The target is A3738_15885, a UPF0102 family protein from an unclassified Oleiphilus; the chain used here may be one domain of it. Its site combines a helical surface, a patch of strand and neighboring loops. The binder is a nanobody, numbered sequentially along its chain. All structures and binding effects described here are computed rather than measured.

Target sequence: MNNKGTKYERLAEKHLLKNGLKLIARNYSCRLGEIDLIMRDHHAIVFVEVRYRKTDTFGSAQESINNPKQAKLVKTALLYMQQHKLFDSTCRFDTVTFDTHECKQPINWIKSAFGAH

Starting nanobody sequence: QVQLVESGGGLVQAGGSLRLSCAASGSISNFNFLGWYRQAPGKQRELVAAIVIGGDLMYADSVKGRFTLSRDNAKNTVYLQMNSLKPEDTAVYYCNVFQRGRYWGQGTQVTVSS

Predicted starting complex, target first:
């Protein structure tokens, strides 16, 4: 856990709360992986990956999420839902990305960022 | 939208085998996860086996080495081969896919007698 990662997770949480989501958990961890934020949006359980870039290099942070990382998040979410008896719950996977450029922190929240479009 | 229909359940003696099928009536090519859950009487529904995004397989510890998940893309169908069945495997088995939404089949009963 580093200071920048925690900073952006807190910023992401604040943004999601302002948009009507409710916090369920931060930094859920199990043997299969980790989930940065777990939120509720009405009836849906929302698993959130928070991303940030140190520079404005080509390839935005949302473009850097690859299949192995997506699979790990999905496996962790499946375990979370089973452990908490949420098998009937609707769920989705969102990303919140930040450009870490000084004084400007545009937030890009992509709902349902994995799977079907 | 996807509709799922399970088949292949039934009564079998312990040590026997069954193959469950889940036929989909829509594309299941893009998914977060696709697989099988089961629910025994008085117990919560639990994950049995799944293919997750990217192709990785997951199995419950209780079924590893005995159950095999596979797909037939031409038939748009998912299979669960269940070998060395035990009375503890008795449950209703449900197919589940998560794409944009989460879709369930109606379930198929598997009963394993001792």
């Amino acid at each position: 856990m580093n200071n920048k990662g925690t900073k952006y997770e807190r910023l992401a949480e604040k943004h999601l709360l302002k948009n009507g989501l409710k916090l369920i958990a931060r930094n859920y961890s199990c043997r299969l992986g980790e989930i940065d934020l777990i939120m509720r949006d009405h009836h849906a359980i929302v698993f959130v990956e928070v991303r940030y870039r140190k520079t404005d290099t080509f390839g935005s942070a949302q473009e850097s999420i690859n299949n192995p990382k997506q699979a790990k998040l999905v496996k962790t979410a499946l375990l979370y839902m089973q452990q908490h008896k949420l098998f009937d719950s609707t769920c989705r996977f969102d990303t919140v990305t930040f450009d870490t450029h000084e004084c400007k922190q545009p937030i890009n929240w992509i709902k349902s960022a994995f799977g079907a479009h | 939208q996807v509709q799922l229909v399970e088949s292949g359940g039934g009564l079998v003696q312990a040590g026997g085998s069954l193959r469950l099928s889940c036929a989909a009536s829509g594309s299941i090519s893009n998914f977060n996860f696709l697989g099988w859950y089961r629910q025994a009487p008085g117990k919560q529904r639990e994950l049995v086996a799944a293919i997750v995004i990217g192709g990785d397989l997951m199995y419950a510890d209780s079924v590893k080495g005995r159950f095999t998940l596979s797909r037939d893309n031409a038939k748009n169908t998912v299979y669960l081969q269940m070998n060395s069945l035990k009375p503890e495997d008795t449950a209703v088995y449900y197919c589940n896919v998560f794409q944009r939404g989460r879709y369930w089949g109606q379930g198929t009963q598997v009963t394993v007698s001792s």

In the starting model, binder F33, V52 and I53 lie against the target's helical surface around V74, and binder D56 forms a salt bridge with target K75. Binder N32 and F98 meet target F93, while framework residues reach target Q82, K85 and F87. Each trial alters the parent sequence, the best design up to that point.

Trial 1 combines N32W in CDR1 with M58I in CDR2. Judged against the parent, the variant's predicted hold on the target is looser. Tryptophan spreads beyond target F93 to V74, C91, R92, F114 and G115 and hydrogen-bonds to the F114 backbone, while isoleucine keeps methionine's contact with target K75. Binder R102, however, loses its hydrogen bond to the target F87 backbone. The bulky ring may disturb the fit elsewhere, though neither substitution is tested alone.

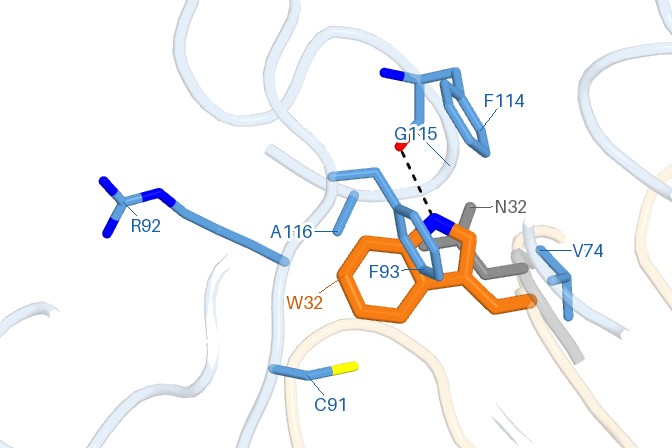
N32W near target F93, F114 and G115, with the old side chain gray, the new one orange and target residues blue. Here and below, any dashes link polar atoms that lie close in one sampled model; the text goes by what most predictions agree on, which may be fewer bonds.

Trial 2 introduces D56L in CDR2 and F98Y in CDR3. With these present, the binder's hold is predicted to loosen greatly. The variant cannot be placed reliably on the target. Leucine cannot preserve the salt bridge to target K75, and tyrosine adds a hydroxyl to a ring that rested against target C91 and F93; either could be costly.

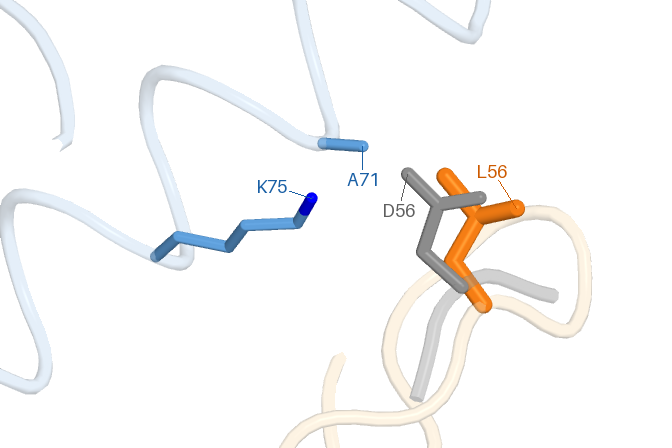
D56L near target A71 and K75, with the variant laid onto the parent's pose.

Trial 3 makes D56W and, in CDR3, R102K, for a predicted loss in affinity. Tryptophan trades the salt bridge with target K75 for contact with target P68 and A71. Lysine retains arginine's hydrogen bond to the target F87 backbone and adds one to the S89 backbone, so the missing charge pair is the likelier cause.

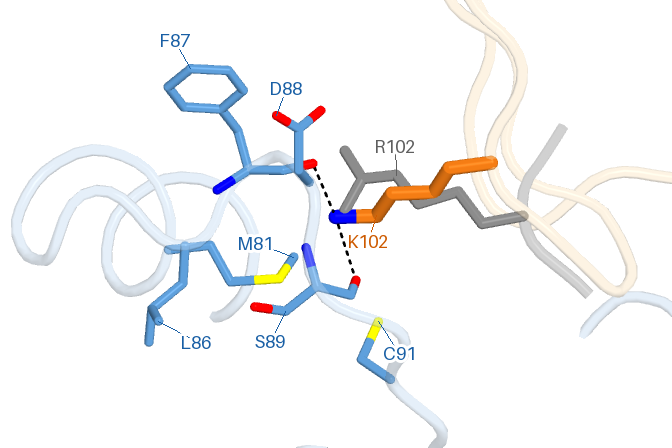
R102K beside target F87, D88 and S89.

Trial 4 brings N32D and, in CDR3, R100E. Predicted affinity stands far below that of the parent. No dependable bound arrangement emerges. Aspartate would put a charge beside the nonpolar target F93, and glutamate reverses the charge of an arginine that touched target A116 and H117 and hydrogen-bonded to the H117 backbone.

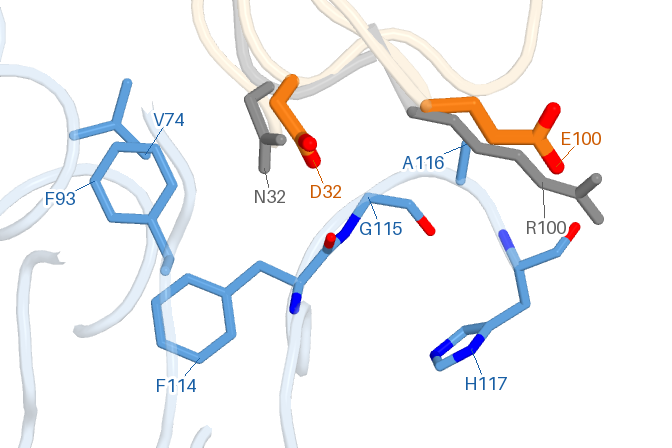
N32D and R100E near target F93, A116 and H117, superposed on the parent's pose.

Trial 5 changes adjacent CDR2 residues, V52M and I53A. The modelled hold is much looser than the parent's. The binder's position becomes uncertain. Valine had fitted against target A71, V74 and K75, and isoleucine against target Q70 and V74. Lengthening one side chain while trimming the other plausibly spoils a close fit to the helix.

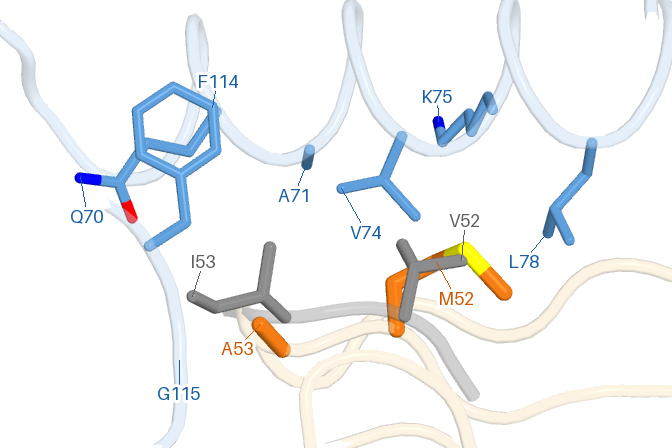
V52M and I53A near target Q70, A71, V74 and K75, overlaid on the parent's pose.

Trial 6 pairs F98I with R102K, and the binder's hold is expected to loosen. Isoleucine only grazes target C91, where phenylalanine covered both C91 and F93. Lysine again bonds to the target backbone at F87 and S89, and touches T90. Contact lost at position 98 may be responsible, although R102K has now appeared in two variants predicted to be weaker.

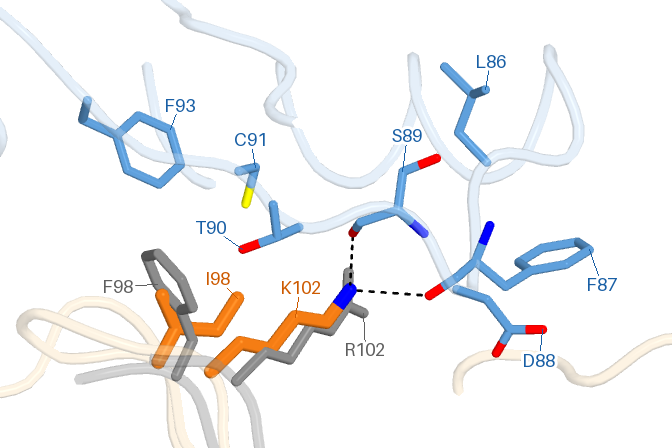
F98I and R102K near target F87, S89, C91 and F93.

Trial 7, with F33S in CDR1 and V52K, gives a large computed loss in affinity. Its placement is too uncertain to assign contacts. Serine removes the ring that lay on target V74 and L78, while lysine would bring a positive charge close to target K75. Both changes seem ill suited to this largely nonpolar patch.

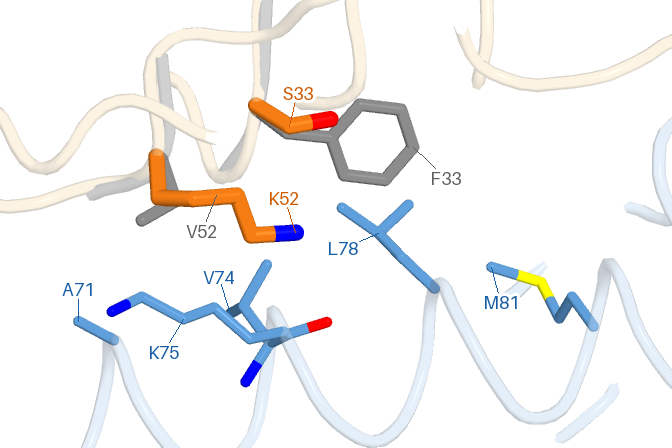
F33S and V52K near target V74, K75 and L78, laid onto the parent's pose.

Trial 8 introduces G54D in CDR2 with R100V. Expected affinity falls far below the parent's. Aspartate rests against target N67 and A71, where glycine merely brushed N67. Valine gives up arginine's contacts with target A116 and H117 and only skims C91. That loss may matter, as may the reduced backbone freedom that comes with replacing glycine.

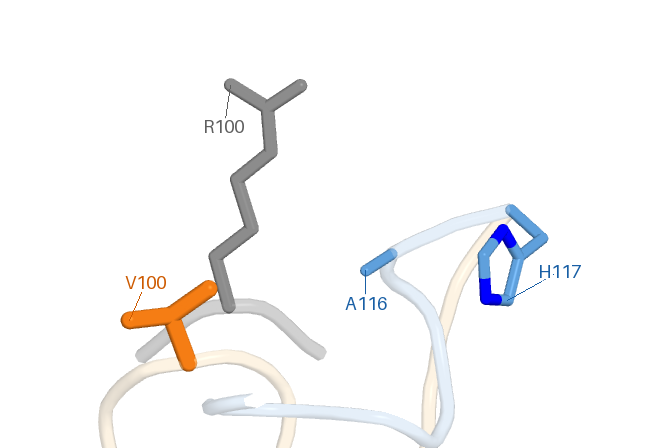
R100V with target A116 and H117.

Trial 9 combines F33R with Q99N in CDR3. Relative to the parent, the predicted hold is far looser. The modelling yields no trustworthy complex. Arginine would set a charge against target V74 and L78, probably a poor exchange for an aromatic ring, and asparagine shortens a side chain that reached target A116.

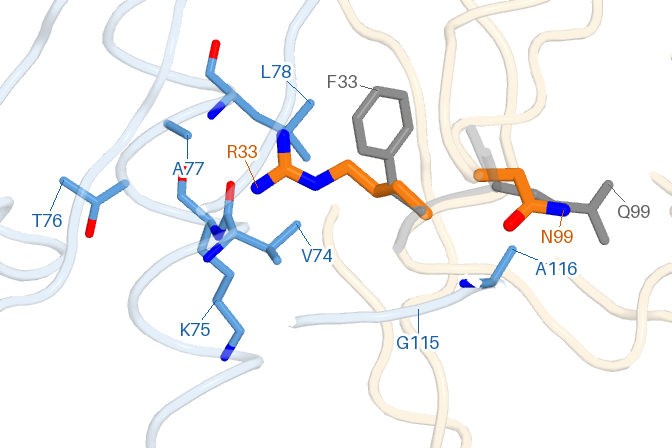
F33R and Q99N near target V74, L78 and A116, superposed on the parent's pose.

Trial 10 makes V52T and F98V, and the hold is predicted to loosen sharply. Again the binder finds no reliable position. Threonine keeps valine's shape but offers a hydroxyl to the surface around target V74, while valine at 98 has less reach than phenylalanine toward target C91 and F93. Their separate effects are unknown.

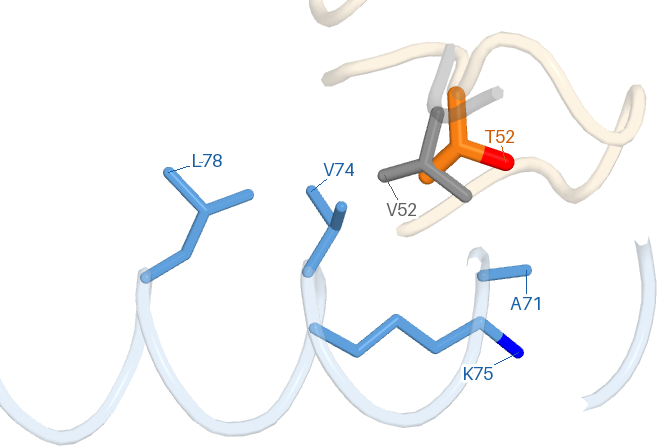
V52T near target A71, V74 and K75, overlaid on the parent's pose.

Trial 11 tests V52L with R100Y, and the result is a large predicted loss in affinity. The binder adopts a different pose. Leucine now meets target Q82, while tyrosine, far from arginine's former partners, takes over target A71 and V74. Even a modest enlargement at 52 may be hard to accommodate, but tyrosine could equally drive the rearrangement.

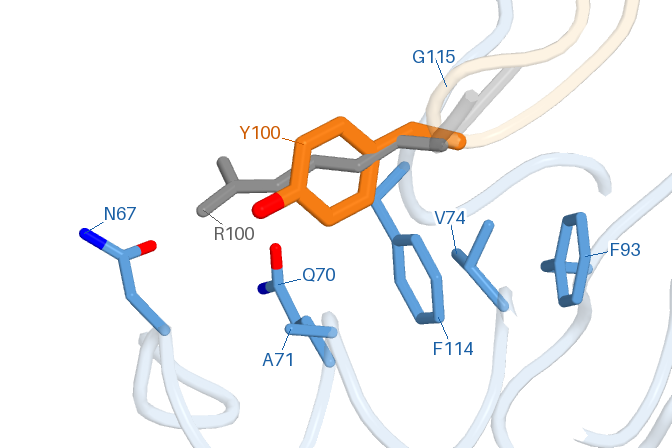
R100Y near target A71 and V74, with the old binder laid onto the new pose.

Trial 12 places S29D and N32L in CDR1. Predicted affinity stands above that of the parent. Position 29 has no lasting target contact before or after. Leucine keeps asparagine's contact with target F93 and extends to F114 and G115, suggesting that a medium-sized nonpolar side chain suits this spot, although an indirect contribution from aspartate remains possible. This variant becomes the parent sequence.

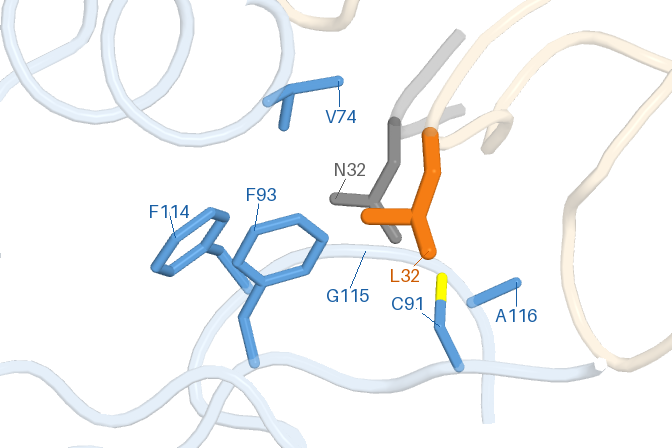
N32L near target F93, F114 and G115.

Trial 13 adds N30L and L32I, both in CDR1. Against the new parent, the modelled hold is firmer. Leucine at 30 touches target A116, as asparagine did. Isoleucine retains target F93 but exchanges F114 and G115 for V74. Binder F33 gains target C91 and binder F98 gains F93, while binder I53 leaves target V74 and binder W104 replaces a hydrogen bond to target D88 with simple contact. These mixed shifts offer no single explanation. Both substitutions are carried forward.

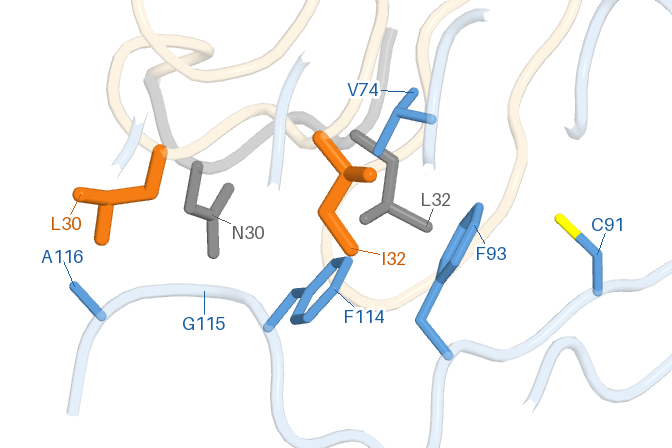
N30L and L32I near target V74, F93 and A116.

Trial 14 introduces L30E and F33Y, which are predicted to loosen the binder's hold. Glutamate preserves the contact with target A116. Tyrosine stays on target V74 and L78 but loses M81 and C91, and binder W104 parts from target D88. The added hydroxyl may keep the ring from settling into its nonpolar surroundings. The parent is retained.

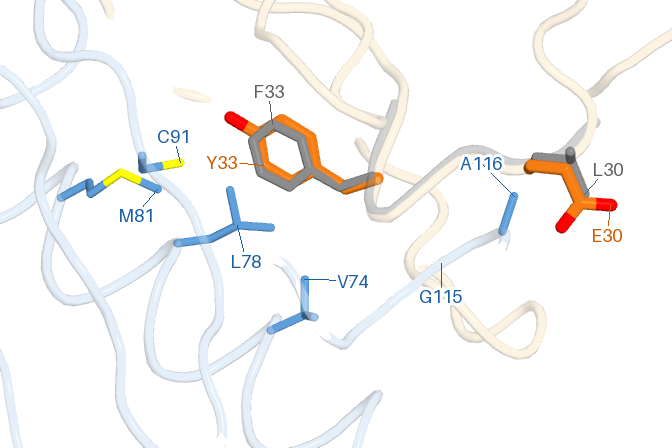
L30E and F33Y near target L78, M81, C91 and A116.

Trial 15 combines the reversion I32L with F98Q, for a computed gain in affinity. Leucine leaves target V74 and returns to F114 and G115, keeping F93. Glutamine gives up target F93 but lies along T90 and C91, hydrogen-bonding to T90 and to the C91 backbone. Binder I53 regains target V74 and binder R102 meets T90, while binder L30 leaves A116. Glutamine's amide plausibly satisfies polar groups that the nonpolar residues tried here cannot, though its effect is not isolated. This variant becomes the parent.

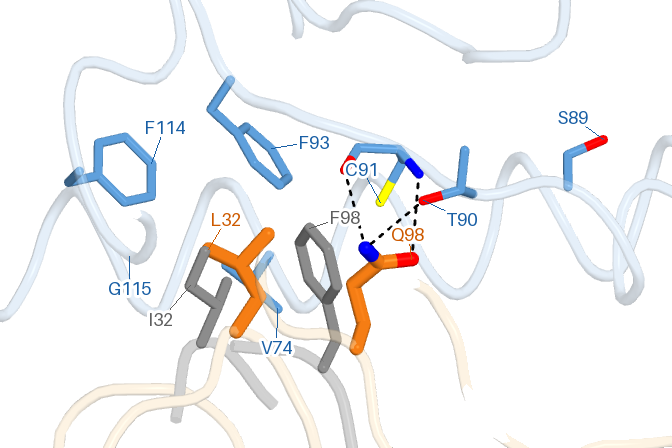
I32L and F98Q near target T90, C91, F93 and F114.

Trial 16 makes L30N and, in CDR3, G101S. Predicted affinity stands about level with that of the parent. Asparagine restores a contact with target A116, and serine, like glycine, only brushes target T90. Both positions appear peripheral in this setting, and the parent is kept.

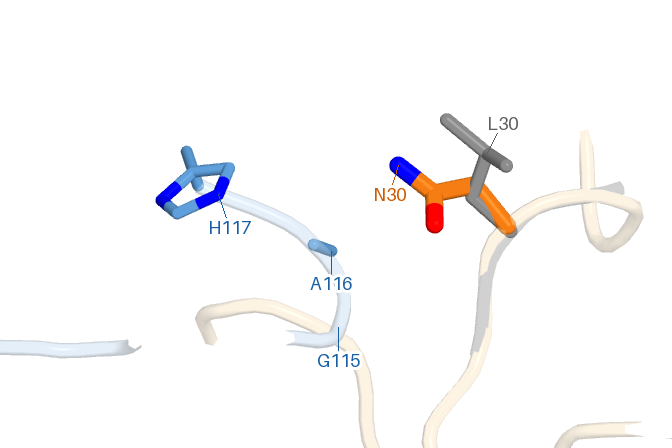
L30N near target G115, A116 and H117.

The best design is therefore that of trial 15, carrying S29D, N30L, N32L and F98Q. It is predicted to bind far better than the starting nanobody, and its interface is modelled with confidence.

Final sequence: QVQLVESGGGLVQAGGSLRLSCAASGSIDLFLFLGWYRQAPGKQRELVAAIVIGGDLMYADSVKGRFTLSRDNAKNTVYLQMNSLKPEDTAVYYCNVQQRGRYWGQGTQVTVSS

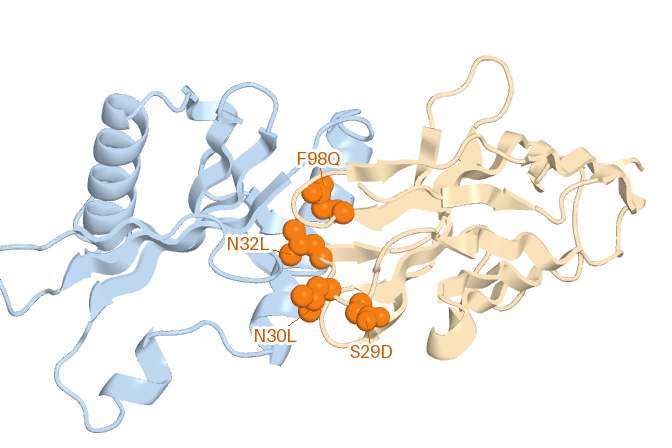
The final complex, with the target pale blue, the binder pale orange and side chains that differ from the start shown as orange spheres.

The predictions favor a nonpolar center with polar contacts at its edges. On the binder, that means phenylalanine at 33 against target V74, L78, M81 and C91; valine at 52 and isoleucine at 53 against the helix; and leucine or isoleucine at 32 beside target F93. At the edges, they favor aspartate at 56 for target K75, glutamine at 98 for target T90 and the C91 backbone, and arginine at 102 for the target backbone at F87 and S89.

Because every substitution is tested with a partner, the cautions are provisional. The predictions disfavor tryptophan or aspartate at 32, polar or charged groups at 33, the tested changes of size or polarity at 52, loss of the acid at 56, and tyrosine, isoleucine or valine at 98. They also favor keeping binder R100: it shows no clear contact in the final model, yet every variant replacing it is predicted to bind far more weakly.